Researcher: The binder covers a largely helical face of TsaB from Mycoplasmatota, the dimerization subunit of the tRNA threonylcarbamoyltransferase complex, where a hydrophobic strip runs beside charged side chains.

Target sequence: MKFFIDTVSQDLVLAIFDKNFELVDSNILEIKNKADLLPELVRNILSKNNLKISDFSDFYINLGPGTFTGCRVGLTFFRTLAQLGNINLWTCSTFNLLSFKKKEKIQYFISYSKNSQFSAFAHDGQLISEISDIKTKNRPDDQVDYQLIFNNFSQAQKLFKKEENIVNVFPLYNN

Starting 75-residue minibinder: MKEIEKEVEKLVEAVKKGKMSYDEAYKEAKKLAKKYIKEDYDRAMRLYAAFVAIELGIDIDKVLKLLKKLEEEEQ

Predicted complex (target, then binder):
């Protein structure tokens, strides 16, 4: 089984896929209490599908950038499970997800605090500029199209980098 | 913050020895994680992950070994 986790965006996103990258189940929840709720939500999606952690071979995690808490919740929780279960960890940036299958080279914006955003140009799942720290909020945050990702996960999983040493993985919230 | 890790290790040991039920121990671990989550977020999330791993079929001895290893590496 494959497990996609994104706690960086305004939503808490969990999705599980079979060995062929076909969607089995998902949750997209607009919640603020991610740290309090993530353990229960993971228990619930796995229990609902009669799955155990040992059924998973790979975790796919958004590292950010984004809010400090958002970048740490999913990573810390699933890195610990990956260590315990001997599960591969795969990571990407928020801008990889935002730009997945988007034809145009456009600028994306994502908040890391109430009044501050990170911004970058990206195209078709790839950054094409450096990430800028915008000390003001210029516009509403861009939103990841999770249905597009879920319906195309065999392609979307290629955005992720396999982490050879998971204890050295750090969130992309820096600066 | 070493207090929180030692307290969780005691709860996991109590479950292993049959002196506490899993549910009782998880309830206590949840209280501990919430108490410390603002001061040491990563440790709180690791403690949550340890208990969820036990419930979801990971060997309790493996969880204890990992908790001890992580505690030592952070010193």
């Amino acid at each position: 089984m494959k497990f996609f986790i994104d706690t960086v965006s305004q939503d808490l996103v969990l999705a599980i896929f079979d060995k062929n990258f076909e969607l089995v189940d998902s949750n997209i929840l607009e919640i603020k209490n991610k740290a309090d709720l993530l353990p229960e939500l993971v228990r619930n999606i796995l229990s609902k599908n009669n799955l155990k952690i040992s059924d998973f071979s790979d975790f796919y995690i958004n590292l950010g950038p984004g809010t400090f808490t958002g970048c740490r919740v999913g990573l810390t929780f699933f890195r610990t499970l990956a260590q315990l279960g001997n599960i591969n960890l795969w990571t990407c940036s928020t801008f990889n997800l935002l730009s997945f299958k988007k034809k145009e080279k456009i600028q994306y914006f994502i908040s890391y605090s109430k009044n501050s955003q990170f911004s970058a140009f990206a195209h078709d799942g790839q950054l094409i500029s450096e990430i800028s720290d915008i000390k003001t909020k210029n516009r509403p945050d861009d939103q990841v199209d999770y249905q597009l990702i879920f319906n195309n996960f065999s392609q979307a999983q290629k955005l992720f980098k396999k982490e050879e040493n998971i204890v050295n993985v750090f969130p992309l919230y820096n600066n | 913050m070493k207090e929180i890790e030692k307290e969780v290790e005691k709860l996991v040991e109590a479950v292993k020895k049959g002196k506490m039920s899993y549910d009782e121990a998880y309830k206590e671990a949840k209280k501990l994680a919430k108490k410390y989550i603002k001061e040491d977020y990563d440790r709180a999330m690791r403690l949550y992950a340890a208990f969820v791993a036990i419930e979801l079929g990971i060997d309790i001895d493996k969880v204890l070994k990992l908790l001890k290893k992580l505690e030592e590496e952070e010193q």

Modeller: All structures and outcomes here are computed, not measured. Binder helix 3 lies along the strip, with M45, A49 and V52 against target F77. Helix 2 reaches target E40, while the loop after helix 3 and helix 4 cover target L84.

Researcher: Is the first trial, binder R46->A/K62->F, harmful or helpful to the complex?

Modeller: Harmful, by prediction. In helix 3, R46 grazed target T76 and T80; in helix 4, K62 hydrogen-bonded to the backbone of target L84, which a phenylalanine side chain cannot do. The variant has no reliable placement, so its contacts are unknown. The start remains the incumbent.

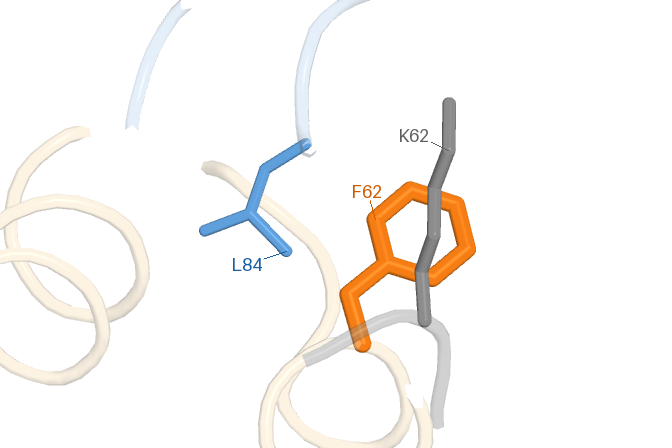
Binder K62->F near target L84, with the old side chain gray, the new one orange and target residues blue. Throughout, dashed lines are the polar contacts of just the one model drawn; the text counts only contacts that most of the models share.

Researcher: Which way does I37->Q/A50->M shift affinity?

Modeller: Sharply upward in the prediction, making this the incumbent. In helix 2, I37 only brushed target A35, whereas glutamine's amide hydrogen-bonds to target D36. In helix 3, M50 lightly touches target T80 as well as L84. Binder K30 loses its salt bridge to target E40, and these modest changes hardly explain so large a gain.

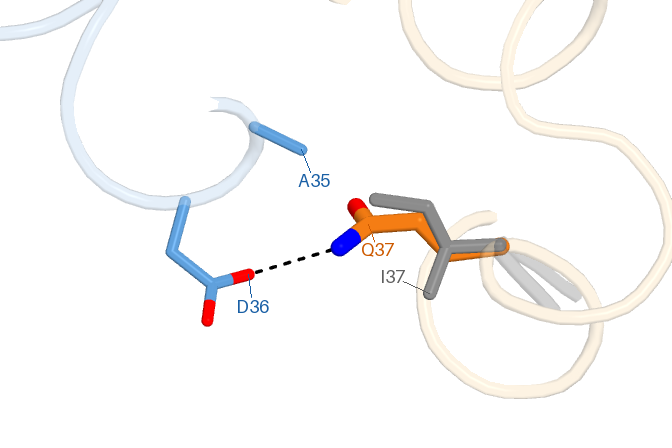
Binder I37->Q beside target A35 and D36.

Researcher: Does Q37->N/Y41->L favour binding or disfavour it?

Modeller: The prediction disfavours it. Asparagine, one carbon shorter, loses the hydrogen bond to target D36. Early in helix 3, leucine keeps tyrosine's contact with target T69 but exchanges A35 for V73. Either substitution could be responsible.

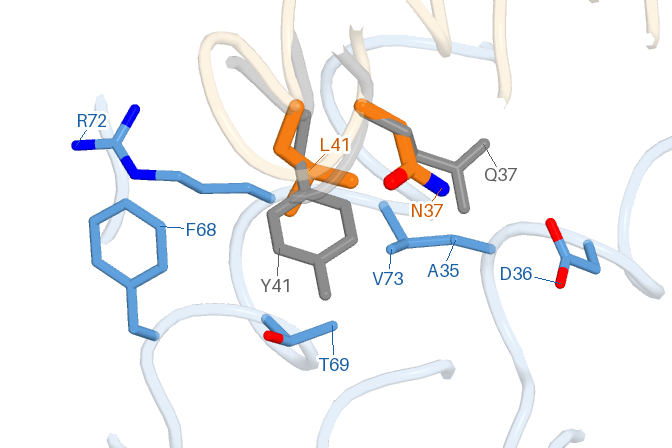
Binder Q37->N/Y41->L near target A35, D36, T69 and V73.

Researcher: Y41->I/Y48->R: keep or toss?

Modeller: Keep; predicted binding improves, and this becomes the incumbent. Isoleucine shifts from target A35 and T69 to R72 and V73. Midway along helix 3, arginine gives up tyrosine's contact with target F77, keeps P39 and forms a salt bridge to D36. Binder Q37 loses its bond to that aspartate, but Y26 and K30 regain target E40. Positive charge plausibly suits this acidic edge, though the two substitutions share the credit.

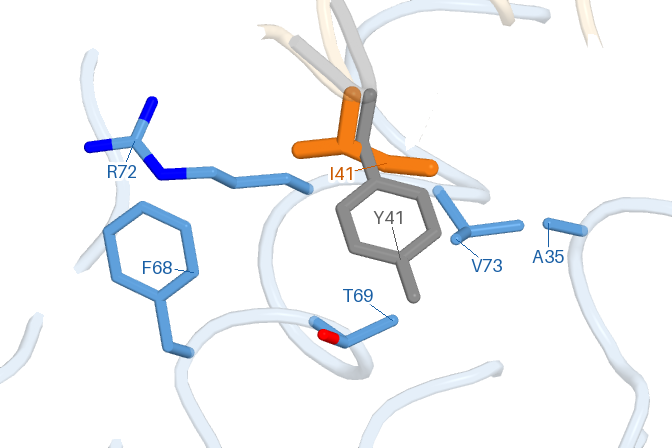
Binder Y41->I among target A35, T69, R72 and V73.

Researcher: Would D23->E/K62->R harm or help?

Modeller: Neither; the prediction is roughly neutral, so the incumbent stays. In helix 2, glutamate reaches a salt bridge with target R43 that aspartate lacked. Arginine replaces lysine's glancing contacts with hydrogen bonds to the backbone of target Q83 and L84. Exposure to water may make these peripheral bonds worth little.

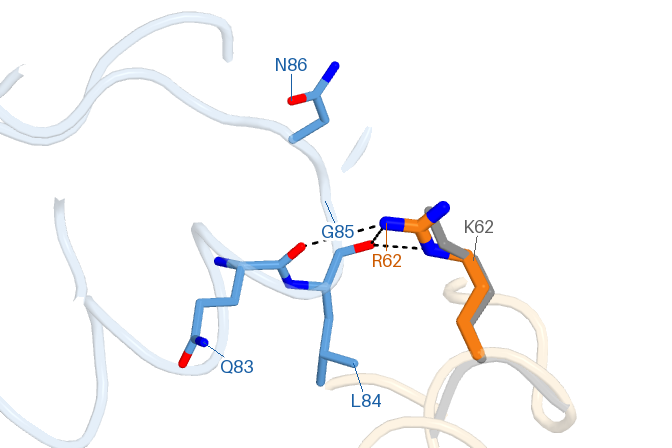
Binder K62->R beside target Q83, L84 and N86.

Researcher: Where does K6->L/D23->E move affinity?

Modeller: Nowhere appreciable, as modelled. Position 6, in helix 1, makes no lasting target contact with either side chain. Neither does position 23 this time, which suggests its earlier salt bridge is fragile.

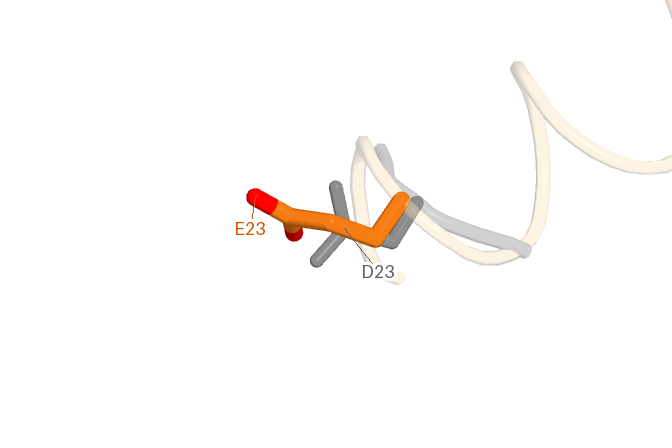
Binder D23->E, with no target residue near enough to draw.

Researcher: Is binding favoured or disfavoured by M45->L/R46->K?

Modeller: Disfavoured, computationally. M45 spans target A35, P39, V73, T76 and F77; the shorter, branched leucine misses P39 and F77. Lysine rests on target T76 where arginine lay against T80. Poorer filling of the hydrophobic centre is a plausible cause, but the lysine may contribute.

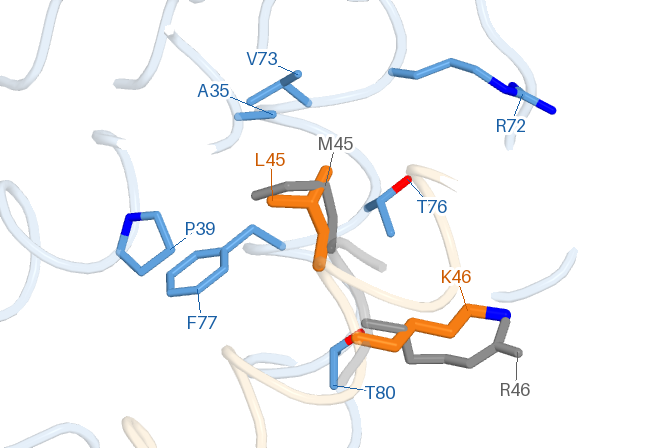
Binder M45->L/R46->K against target P39, T76, F77 and T80.

Researcher: Keep or toss E55->F/I58->V?

Modeller: Either; predicted binding barely changes, and the incumbent stands. Late in helix 3, phenylalanine still lies against target R43 but cannot form glutamate's salt bridge. In the loop, valine preserves isoleucine's contacts with target I53 and L84, so a smaller branched side chain seems sufficient.

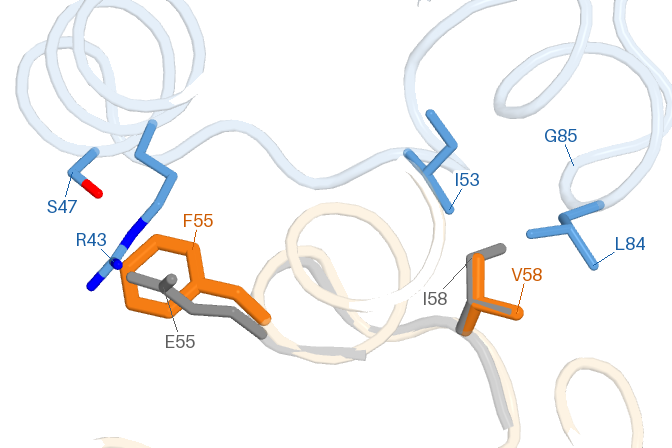
Binder E55->F/I58->V near target R43, I53 and L84.

Researcher: Is E55->D/L56->I harmful or helpful?

Modeller: About neutral in the model. Aspartate retains the salt bridge to target R43. At the end of helix 3, isoleucine keeps leucine's contacts with target L46 and I53, including the backbone hydrogen bond to I53, and adds L81. Both preserve the original chemistry, and neither is carried forward.

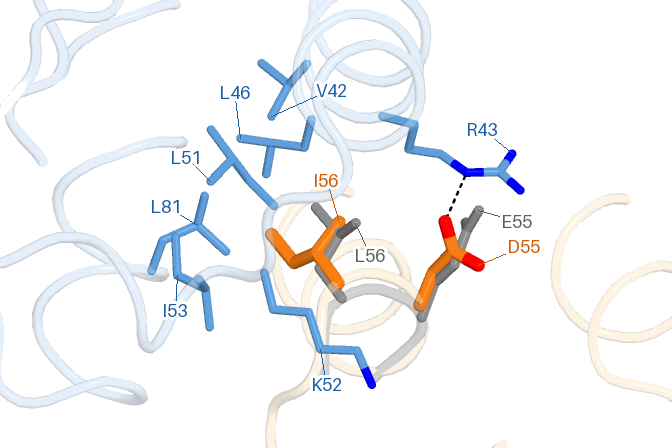
Binder E55->D/L56->I near target R43, L46, I53 and L81.

Researcher: In which direction does K34->V/Q37->E push affinity?

Modeller: Downward, the prediction says. K34, in helix 2, formed a salt bridge with target D36, which valine scarcely reaches. Glutamine brushed target A35 and D36; glutamate brushes only A35. Removing a positive charge and adding a negative one probably suits this acidic patch poorly, even though binder R48 gains a bridge to target E40.

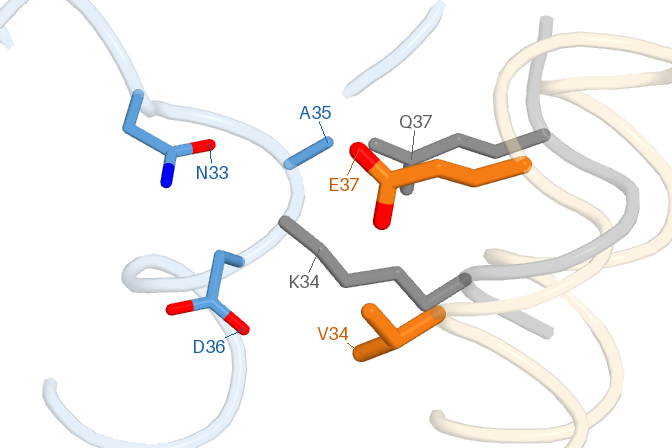
Binder K34->V/Q37->E near target A35 and D36.

Researcher: Does R46->N/I58->M favour binding?

Modeller: It is predicted to disfavour it strongly. Asparagine hydrogen-bonds to target T80 in place of arginine's packing. Methionine keeps target L84 but loses I53, whereas valine held both. That lost contact may matter, but every pair replacing binder R46 has also fared worse, so blame is uncertain.

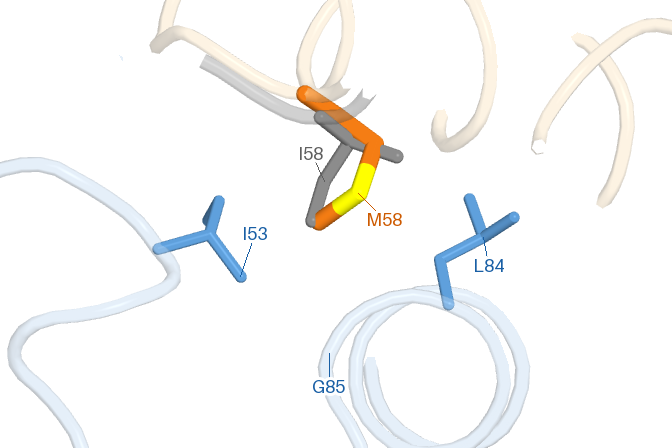
Binder I58->M near target I53 and L84.

Researcher: M45->F/A49->L: keep or toss?

Modeller: Toss; modelled binding is much worse. Phenylalanine touches the same target residues as methionine, while leucine keeps alanine's F77 and T80 but trades L81 for T76. Binder K34 also loses target D36. I infer that added bulk in the middle of helix 3 disturbs its seating, though the contacts show no outright clash.

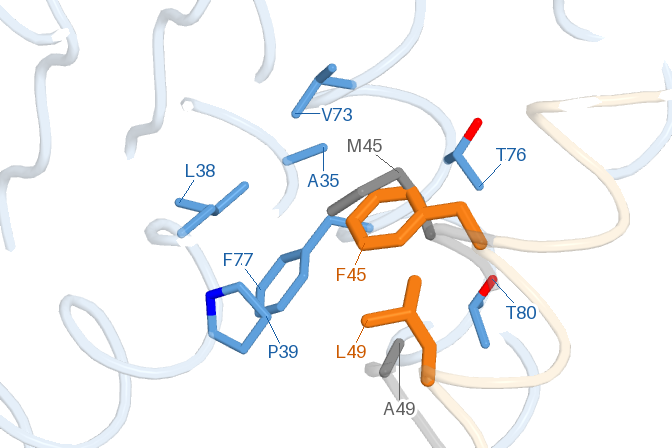
Binder M45->F/A49->L against target P39, V73, T76, F77 and T80.

Researcher: Does Y26->R/L56->I harm the complex or help it?

Modeller: The predicted harm is large. In helix 2, Y26 hydrogen-bonded to target E40 and leaned on R43; arginine instead brings a positive charge close to R43, and binder K30 loses its bridge to target E40. I56 makes the same contacts as in its earlier, neutral pairing, so repulsion at position 26 is the likelier cause.

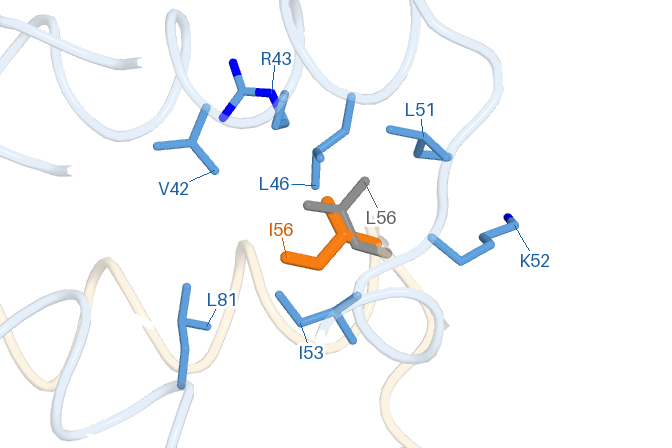
Binder L56->I among target L46, I53 and L81.

Researcher: How does affinity shift with D42->E/E55->G?

Modeller: It is expected to stay about level, leaving the incumbent in place. In helix 3, D42 had a salt bridge to target R72 and a hydrogen bond to T76; the longer glutamate merely rests against R72. Glycine abandons target R43 altogether. Both salt bridges appear dispensable, perhaps because water competes for these charges.

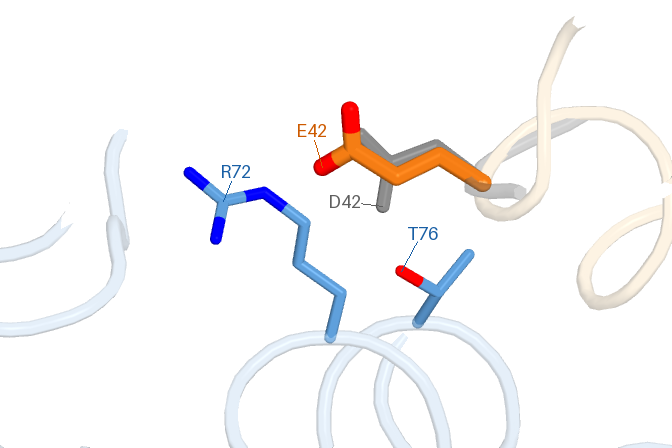
Binder D42->E beside target R72 and T76.

Researcher: Is D42->E/R48->W favourable or unfavourable?

Modeller: Neither, by the computation. E42 again only rests on target R72. Tryptophan covers target D36 and P39 without arginine's salt bridge, while binder Q37 recovers its hydrogen bond to that aspartate. Broad packing may compensate for charge at position 48. The incumbent is unchanged.

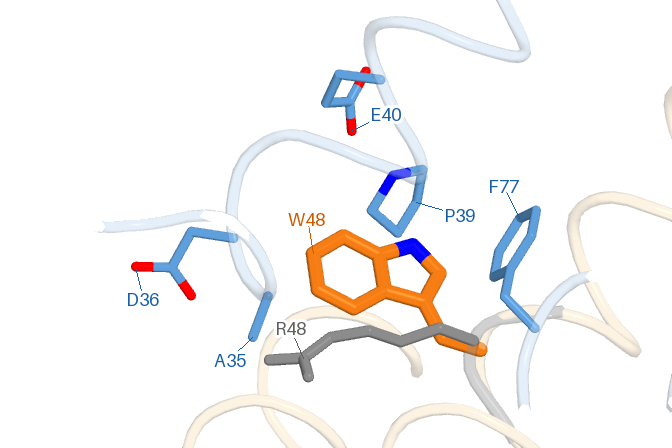
Binder R48->W beside target D36 and P39.

Researcher: Would you keep or toss I58->Q/V63->F?

Modeller: Toss; predicted binding falls steeply. Glutamine loses target I53 and barely reaches L84. In helix 4, phenylalanine only skims target L84, where valine sat snugly, and binder L56 loses target L46. A polar amide and a bulky ring probably fit this hydrophobic corner badly, although their effects cannot be separated.

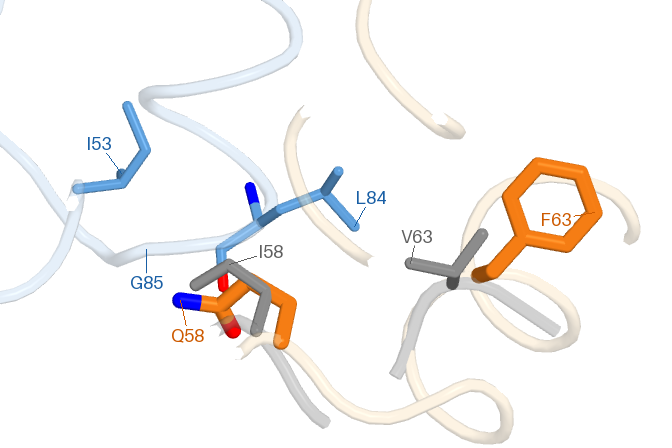
Binder I58->Q/V63->F near target I53 and L84.

Researcher: Is I41->M/L56->F harmful or helpful?

Modeller: Neither, as predicted, so it is not adopted. Methionine keeps target V73 and exchanges R72 for A35. Phenylalanine retains leucine's contacts with target L46 and I53 and extends to R43 and S47. There seems to be room for a ring here, without evident benefit.

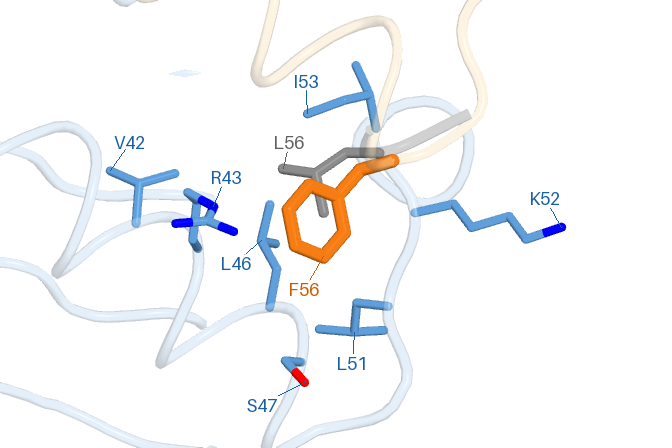
Binder L56->F among target R43, L46, S47 and I53.

Researcher: Which design is best overall?

Modeller: The one carrying I37->Q/Y41->I/Y48->R/A50->M. It is predicted to bind far better than the start, with a confidently modelled interface.

Final sequence: MKEIEKEVEKLVEAVKKGKMSYDEAYKEAKKLAKKYQKEDIDRAMRLRAMFVAIELGIDIDKVLKLLKKLEEEEQ

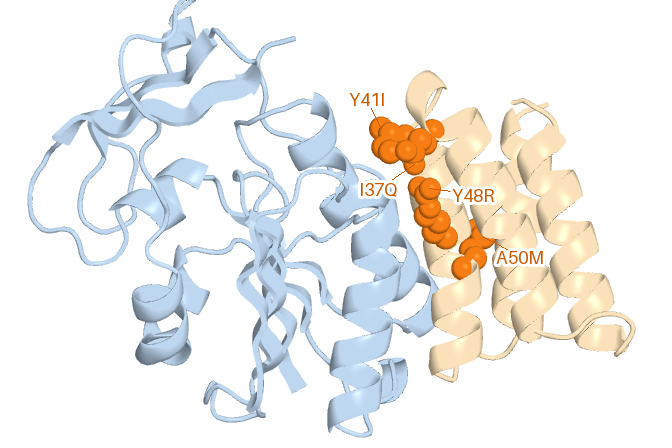
The whole final complex, with the target pale blue, the binder pale orange and side chains that differ from the start as orange spheres.

Researcher: What does this target want from a binder?

Modeller: The predictions favour a closely fitted hydrophobic core, with flexible M45, small A49 and V52 over target F77. They favour compact, branched side chains at binder 58 and 63 against target L84, with 58 also reaching I53. Binder 41 and 56 accept more than one hydrophobic shape.

Around the core, they favour binder Y26 between target E40 and R43, K30 and K34 facing target E40 and D36, and arginine or tryptophan at binder 48. Binder R46 is worth retaining, as is M50, whose role is unexplained. The salt bridges from binder 42 and 55 seem optional.

Since substitutions came in pairs, the cautions are inferences: avoid extra bulk at the centre of helix 3, polar side chains in the hydrophobic corner, negative charge near target D36 and positive charge near target R43.